# An antibody Fv against the strand face of a bacterial cupin

A tyrosine stands out on this face of the target, a bacterial cupin type-2 domain-containing protein, on a strand near a lysine and several acidic residues. The structures and binding outcomes that follow are all computed, and none is measured.

Target: MKTATEVVKLDHVISDLLPSCQTGSVEVQRDIPHHEHEPHTHPCDELLHVIRGSITFYIDGEPFTCFKGDRLSLKRNTPHSSKAGPNGCTYVIAVLKS

Starting Fv: VH: QVQLQQSGPGLVKPSGTLSLTCAVSGASSSSSYYDSWVRQSPGRGLEWIGGISYTGKTNYSPSLKSRVTMSVDQPKNQFSLHLTSVTAADTAVYYCARQHFDDVYWGQGTLVTVSS VL: DIQLTQSPSSLSVSVGDRVTITCRASQAIRVDLAWYQQKPGKAPKLLLYAAIFLQSGVPSRFSGSGSGTDFTLTISSLQPEDFATYYCQHTQGNRFFGGGTKVEIK

Folding the sequences together gives this model.
Amino acid sequence: MKTATEVVKLDHVISDLLPSCQTGSVEVQRDIPHHEHEPHTHPCDELLHVIRGSITFYIDGEPFTCFKGDRLSLKRNTPHSSKAGPNGCTYVIAVLKS
Amino acid sequence: QVQLQQSGPGLVKPSGTLSLTCAVSGASSSSSYYDSWVRQSPGRGLEWIGGISYTGKTNYSPSLKSRVTMSVDQPKNQFSLHLTSVTAADTAVYYCARQHFDDVYWGQGTLVTVSS
Amino acid sequence: DIQLTQSPSSLSVSVGDRVTITCRASQAIRVDLAWYQQKPGKAPKLLLYAAIFLQSGVPSRFSGSGSGTDFTLTISSLQPEDFATYYCQHTQGNRFFGGGTKVEIK
């Protein structure tokens, strides 16, 4: 059973990542432990926020390990890949449509 | 199984160029890697020389930057180190390494001696 | 440039001892730090990545802690095969190593 506290917290996270004046979408991604995403690009700018676990992103070949509370800005058309940490991860992806 | 095999001359004359190649074998389905060269002088610690990413971006140790060039040959799955104007101070065991996410694979090491 | 200072430079210990090795970064580096073990004549072996995560196949007696500038590698109960030199490494940008800590069995 969900509580009102959980609803308020999600609304705050979304508002931080996707301000009311910004057109876009929000996606929640869960990766199981050690799950890999192959190198790819996106046509829109994205802001990622890790809410549980850990994940390492490779951006232009440089690793960025993110834990709960960390944010990562991905400029459009930037090659990146990822690998979830030993406890998996859950993160939010705000897609910023111009 | 990923293996790194180093090749190159073990003896280089002063003022010459040290050249080493690292060949990667074993199945790799990803281009998410970072390739590095590291050296260790006799009885001393590890010294990072530089690295090159799968996107071709290079990063060199500031103390060696003027003498170092790295390159990748993607079709051959190889990467190389060139260090110019060598002196006796460059005598060391040279290691190559490839990082794929949290895995790091190392070459066997090559002793390079700079001597007349 | 970020400097890594390891301490101690060496220690003599007995099998079963708890061993603690420290690595201090000259600037905050978050968790961008790895720990390596190196035995004579061998290439380095990765023990921990992102300061705290144990590499696959590394015994659970090894653990890491720290974030920012102060990092610690701990061996909870030293085994004979743990005689080696240990290095920390910054894993972002200029990837310098610490000076190393030689662990000798008494």

Numbering is sequential along each chain. Antibody residues carry VH or VL, and the others belong to the target.

The tyrosine is Y58. In the starting design, VH F101 in CDR-H3 lies against it and against E36, S81, S82 and K83, while its backbone hydrogen-bonds to Y58. VL runs along E62 to D70. Each variant is compared with the working design, the best so far, which stays in place unless a variant improves on it.

## CDR-H3 and the Y58 patch

VH F101Y + VH D102E + VL R30Y is much less likely to bind, by the model. The swaps alter the ring at Y58, lengthen the acid paired with K83 and remove the arginine paired with D70. No reliable pose emerges, and the three effects cannot be separated.

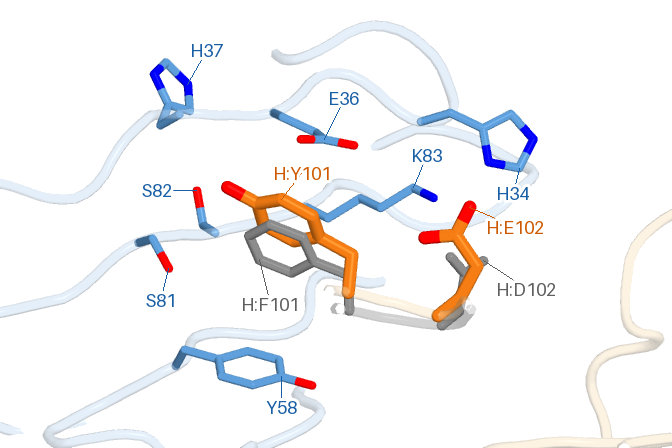
VH F101Y and VH D102E overlaid on the earlier pose near Y58 and K83, with old side chains gray, new ones orange and target residues blue. The close-ups each come from a single predicted structure, whose polar contacts are dashed; only those that persist from model to model count as bonds in the text.

With VH Y34F + VH F101L + VL T91S, predicted binding again becomes far less likely, and the Fv has no dependable placement. VH Y34 and VL T91 only graze the target, so trading the broad VH F101 ring for a smaller, branched leucine is the natural suspect, though it is not isolated.

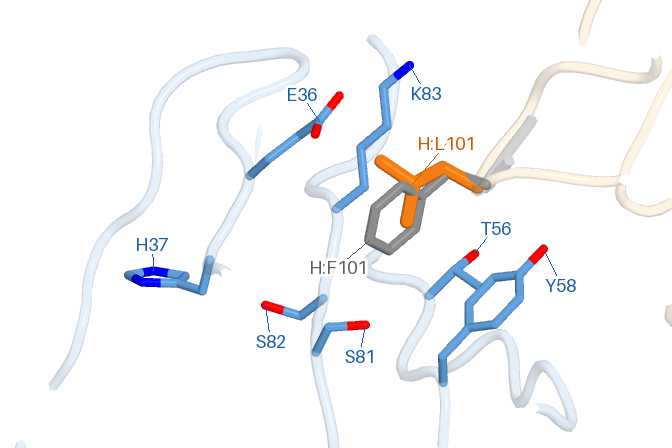
VH F101L overlaid on the earlier pose beside E36, Y58 and K83.

The model also makes VH Y54G + VH F101W + VH D103G much less likely to bind, with no settled pose. Tryptophan may be too large for the Y58 patch. However, the ring of VH Y54 against G61 disappears too, and two new glycines could loosen the loops.

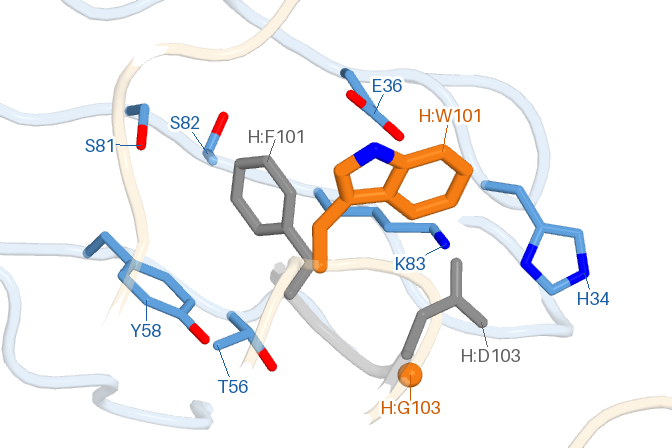
VH F101W and VH D103G overlaid on the earlier pose near E36, Y58 and K83.

## Around F67 and D70

VH S30F + VH S32N + VL F53L is less likely to bind, by the model. VL F53 spans S54, F67 and P86, whereas leucine reaches only F67, which may be the cost. VH N32 keeps the hydrogen bond to S81 and adds contact with Y58, while VH F30 finds no lasting partner.

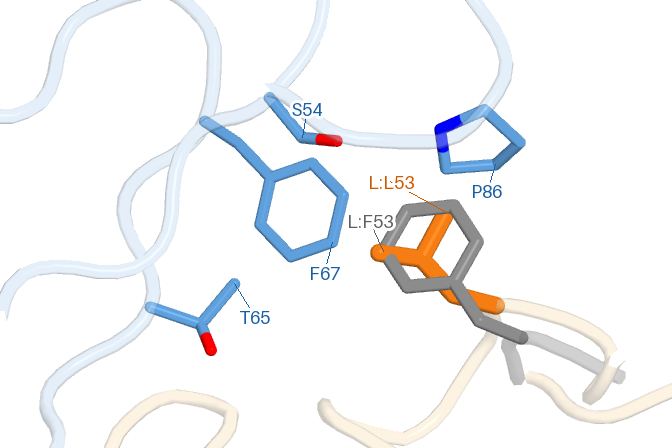
VL F53L with S54, F67 and P86.

VL R30Y alone leaves the Fv far less likely to bind in the prediction. The CDR-L1 arginine forms a salt bridge with D70 and a hydrogen bond to the T65 backbone. Tyrosine cannot supply the charge, which plausibly explains why no convincing pose remains.

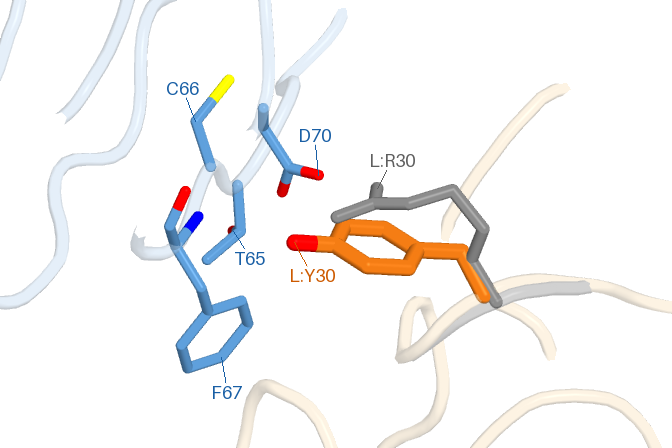
VL R30Y overlaid on the earlier pose near T65, F67 and D70.

## From Y58 across to E62 and T65

On its own, VH F101Y makes modelled binding much less likely. A single added hydroxyl leaves the pose uncertain, suggesting that the snug site among E36, Y58 and S81 to K83 accommodates a polar ring tip poorly.

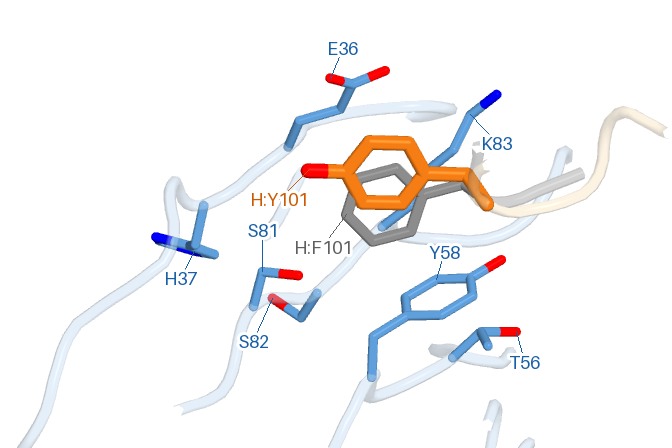
VH F101Y among E36, H37, Y58 and K83.

For VH Y34A + VH D102Q + VL R95G, the computed chance of binding falls steeply, and no pose can be trusted. Two salt bridges are removed together, VH D102 with K83 and VL R95 with E62, along with the ring of VH Y34. Any of these could contribute.

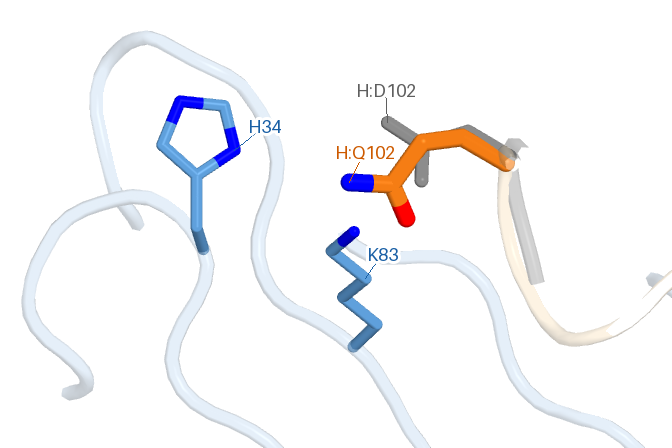
VH D102Q overlaid on the earlier pose beside H34 and K83.

VL G93I is more likely to bind, by the model, and becomes the working design. The CDR-L3 glycine only brushes E62, but isoleucine hydrogen-bonds to it through its own backbone. VL R95 gains a bond to the G61 backbone, and the VH D102 backbone gains one to Y58, although packing at D60 and F64 is lost. Replacing a flexible glycine probably steadies the loop.

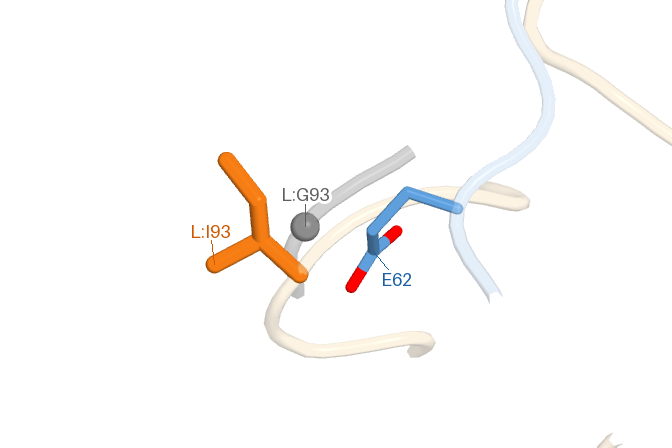
VL G93I next to E62.

Adding VL D32E leaves the predicted likelihood of binding about the same. The aspartate hardly reaches P63, while the longer glutamate hydrogen-bonds to both the side chain and backbone of T65. The cost of stripping water from a carboxylate may offset those bonds, and the swap is not kept.

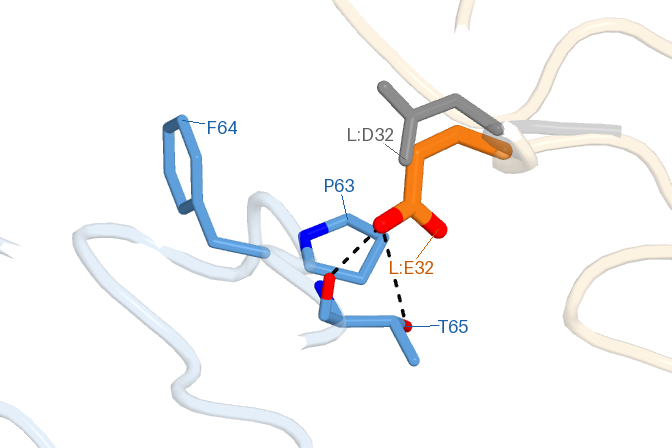
VL D32E alongside P63, F64 and T65.

VH Y34N + VH Q99G + VH F101Y is far less likely to bind, by the model. VH N34 gains a hydrogen bond to E62, and VH G99 loses a faint contact with Y58. The pose shifts, VH Y101 misses S82, and the bond from VL I93 to E62 breaks. The result fits the earlier trouble with this tyrosine.

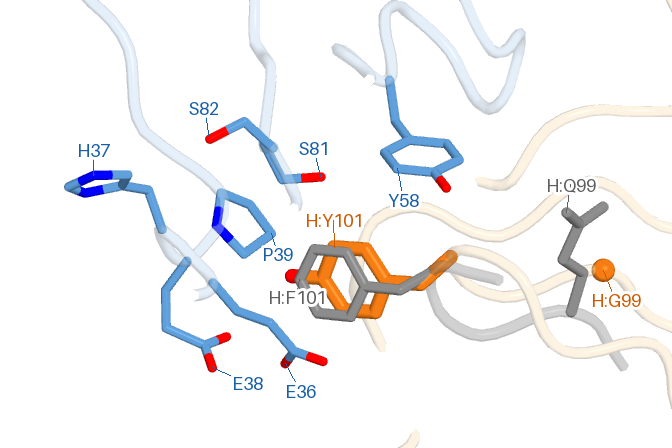
VH F101Y and VH Q99G near E36, Y58 and S81.

## T56, T65 and the neighboring CDR-H3 site

With VL A50N, the model finds binding much less likely. The CDR-L2 alanine rests on T65, and asparagine keeps that contact while hydrogen-bonding to T56 and T65. Yet the bonds from VH D102 to Y58 and from VL R95 to G61 vanish, as does VL F53 packing on S54. The larger side chain seems to nudge the surrounding interface out of register.

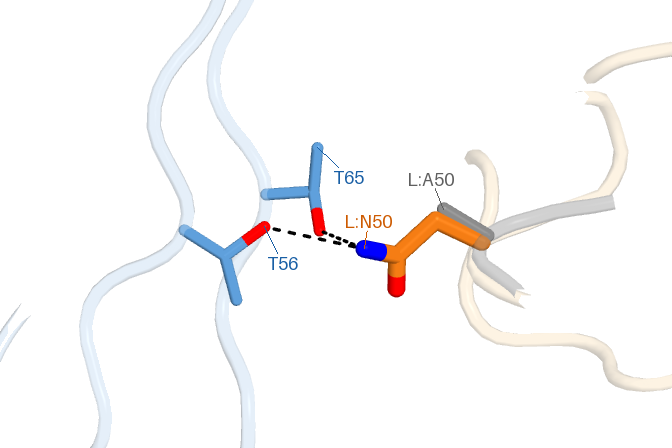
VL A50N beside T56 and T65.

VH S29G + VH D102T + VL Q55H comes out less likely to bind in the calculation. VH T102 lies against T56, giving up the aspartate's links to K83 and Y58, and VH T55 loses its bond to D60. The other two positions make no stable contact before or after, though they could affect loop shape.

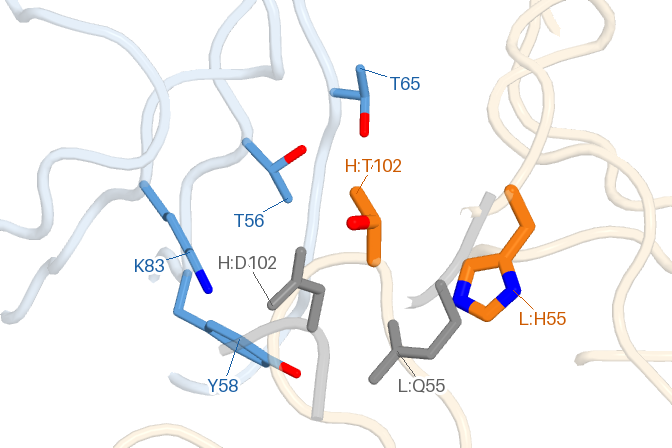
VH D102T and VL Q55H with T56, Y58, T65 and K83.

VL A50F is much less likely to bind, by the model, and yields no credible pose. Both a polar and an aromatic replacement have now fared badly, so space against T65 is probably the constraint.

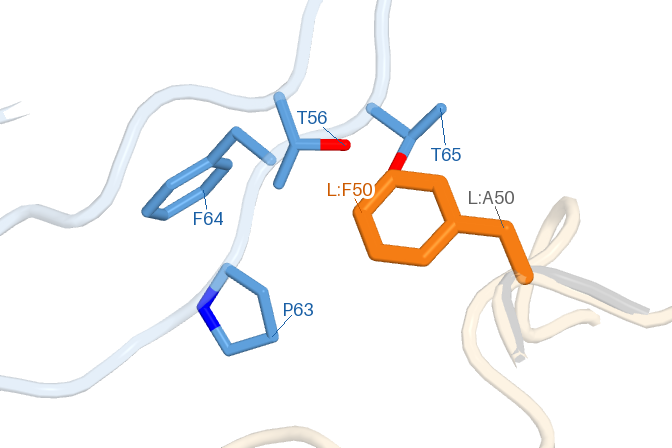
VL A50F overlaid on the earlier pose near T56, F64 and T65.

For VH F101Y + VH D102F + VL I93W, binding is predicted to be far less likely. VH Y101 keeps its packing but exchanges the Y58 bond for one to the H37 backbone, and VH F102 leaves K83 for T56. VL W93 retains its backbone bond and adds packing on E62 and F64, apparently too little to compensate.

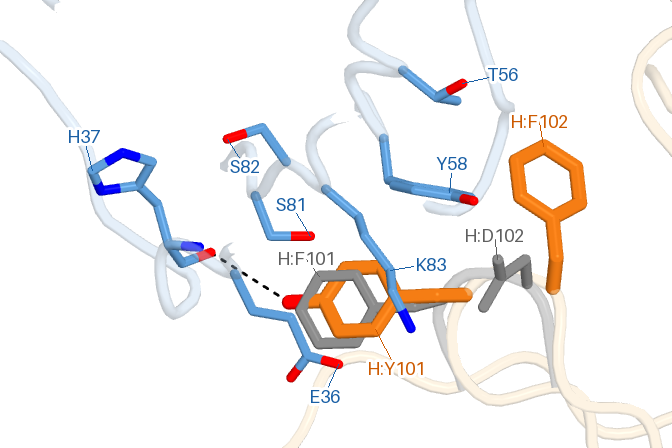
VH F101Y and VH D102F near H37, T56, Y58 and K83.

VH F101R makes the Fv much less likely to bind, according to the model. Arginine forms salt bridges with E36 and E38 and still touches Y58, but loses the backbone bond and the packing on S81 to K83. Exposed charge pairs appear to be a poor substitute for a fitted ring.

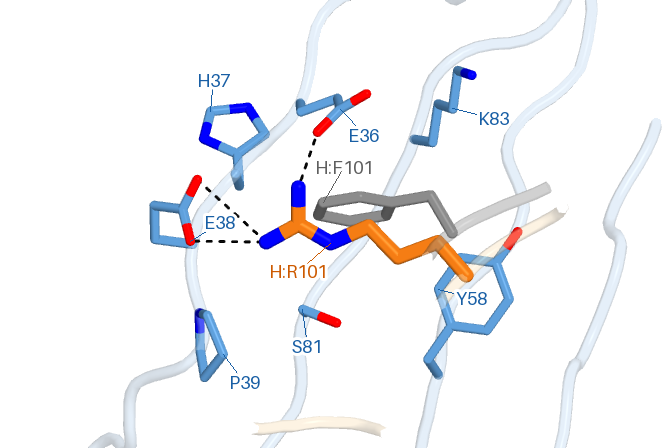
VH F101R with E36, E38, Y58 and K83.

## The P63 strand and the P39 loop

VH D102T + VL D32E + VL Q92R is more likely to bind, by the model, and all three swaps enter the working design. This time VH T102 stays on K83, with a hydrogen bond replacing the salt bridge. VL E32 bonds to and packs against T65. VL R92 keeps glutamine's contacts with P63 and extends along F64. The arginine is the only new ingredient, but the gain may need the combination.

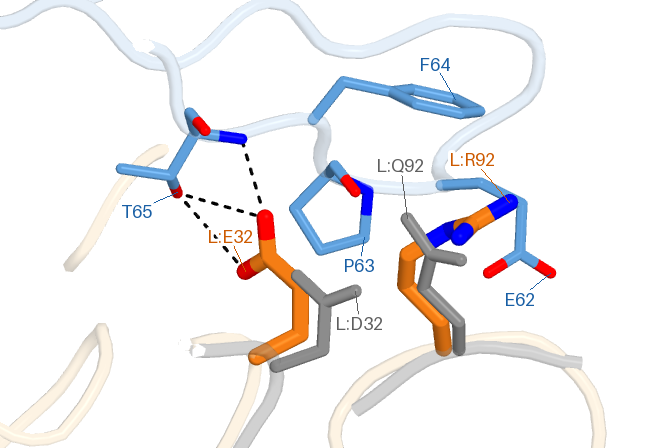
VL Q92R and VL D32E along E62 to T65.

With VH S30F + VL R92K + VL I93N, modelled binding becomes more likely again, and this set is carried forward too. VL K92 and VL N93 preserve their predecessors' contacts, and VH F30 holds nothing steadily. VH S31 gains packing on P39, while VH S32 loses its S81 bond and VL A50 its T65 contact. These changes do not clearly explain the gain.

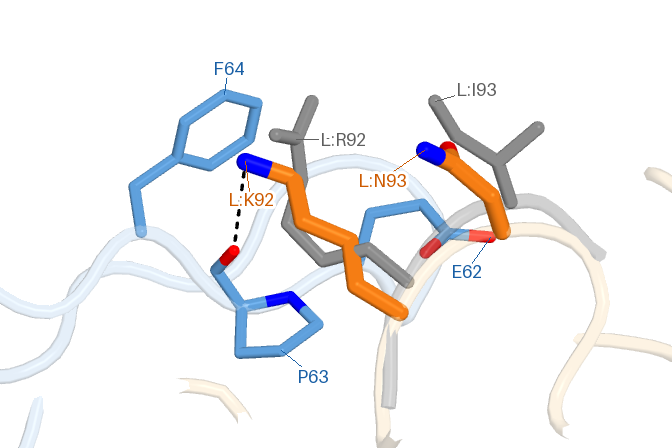
VL R92K and VL I93N beside E62, P63 and F64.

VH S31N + VH S32N + VH S53T is far less likely to bind, by the model, and has no well-defined pose. VH S31 bonds to E38, both CDR-H1 serines sit against P39, and VH S53 touches D60. Enlarging all three may crowd these target loops.

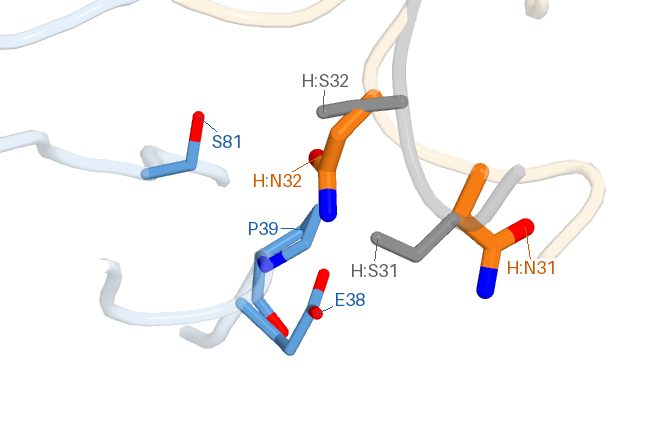
VH S31N and VH S32N overlaid on the earlier pose near E38, P39 and S81.

## The whole interface

The best design carries VH S30F + VH D102T + VL D32E + VL Q92K + VL G93N. By the model, it is much more likely to bind than the starting Fv, and its interface is confidently placed.

Final Fv: VH: QVQLQQSGPGLVKPSGTLSLTCAVSGASSFSSYYDSWVRQSPGRGLEWIGGISYTGKTNYSPSLKSRVTMSVDQPKNQFSLHLTSVTAADTAVYYCARQHFTDVYWGQGTLVTVSS VL: DIQLTQSPSSLSVSVGDRVTITCRASQAIRVELAWYQQKPGKAPKLLLYAAIFLQSGVPSRFSGSGSGTDFTLTISSLQPEDFATYYCQHTKNNRFFGGGTKVEIK

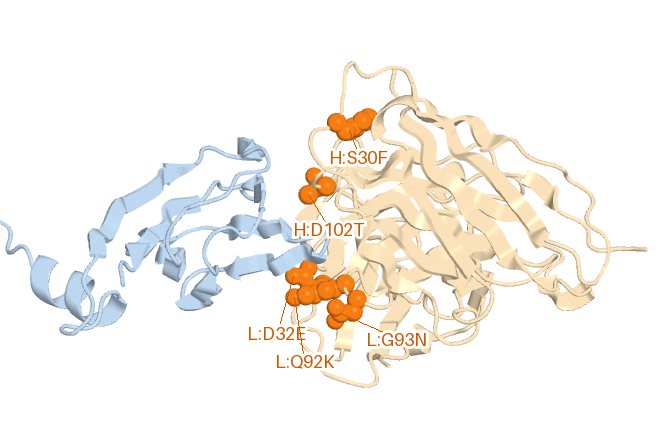
The final complex, with the target pale blue, the binder pale orange and side chains that differ from the start shown as orange spheres.

The predictions favor phenylalanine at VH 101 on the Y58 patch, arginine at VL 30 facing D70, and alanine at VL 50 near T65. Single swaps support each of these, as they do replacing glycine at VL 93, where isoleucine and asparagine both present a backbone bond to E62.

Evidence from combined swaps is less direct. It favors a long basic side chain at VL 92 along P63 and F64, phenylalanine at VL 53 against F67 and P86, arginine at VL 95 for E62, and small serines near P39 and D60. VH 102 can be aspartate or threonine, preferably in contact with K83, and glutamate at VL 32 suits T65 without helping alone.

The changes to avoid are a hydroxyl or charge at VH 101, bulk at VL 50 and loss of the D70 pairing. On this target, the predictions do not reward new hydrogen bonds or salt bridges that displace the existing fit.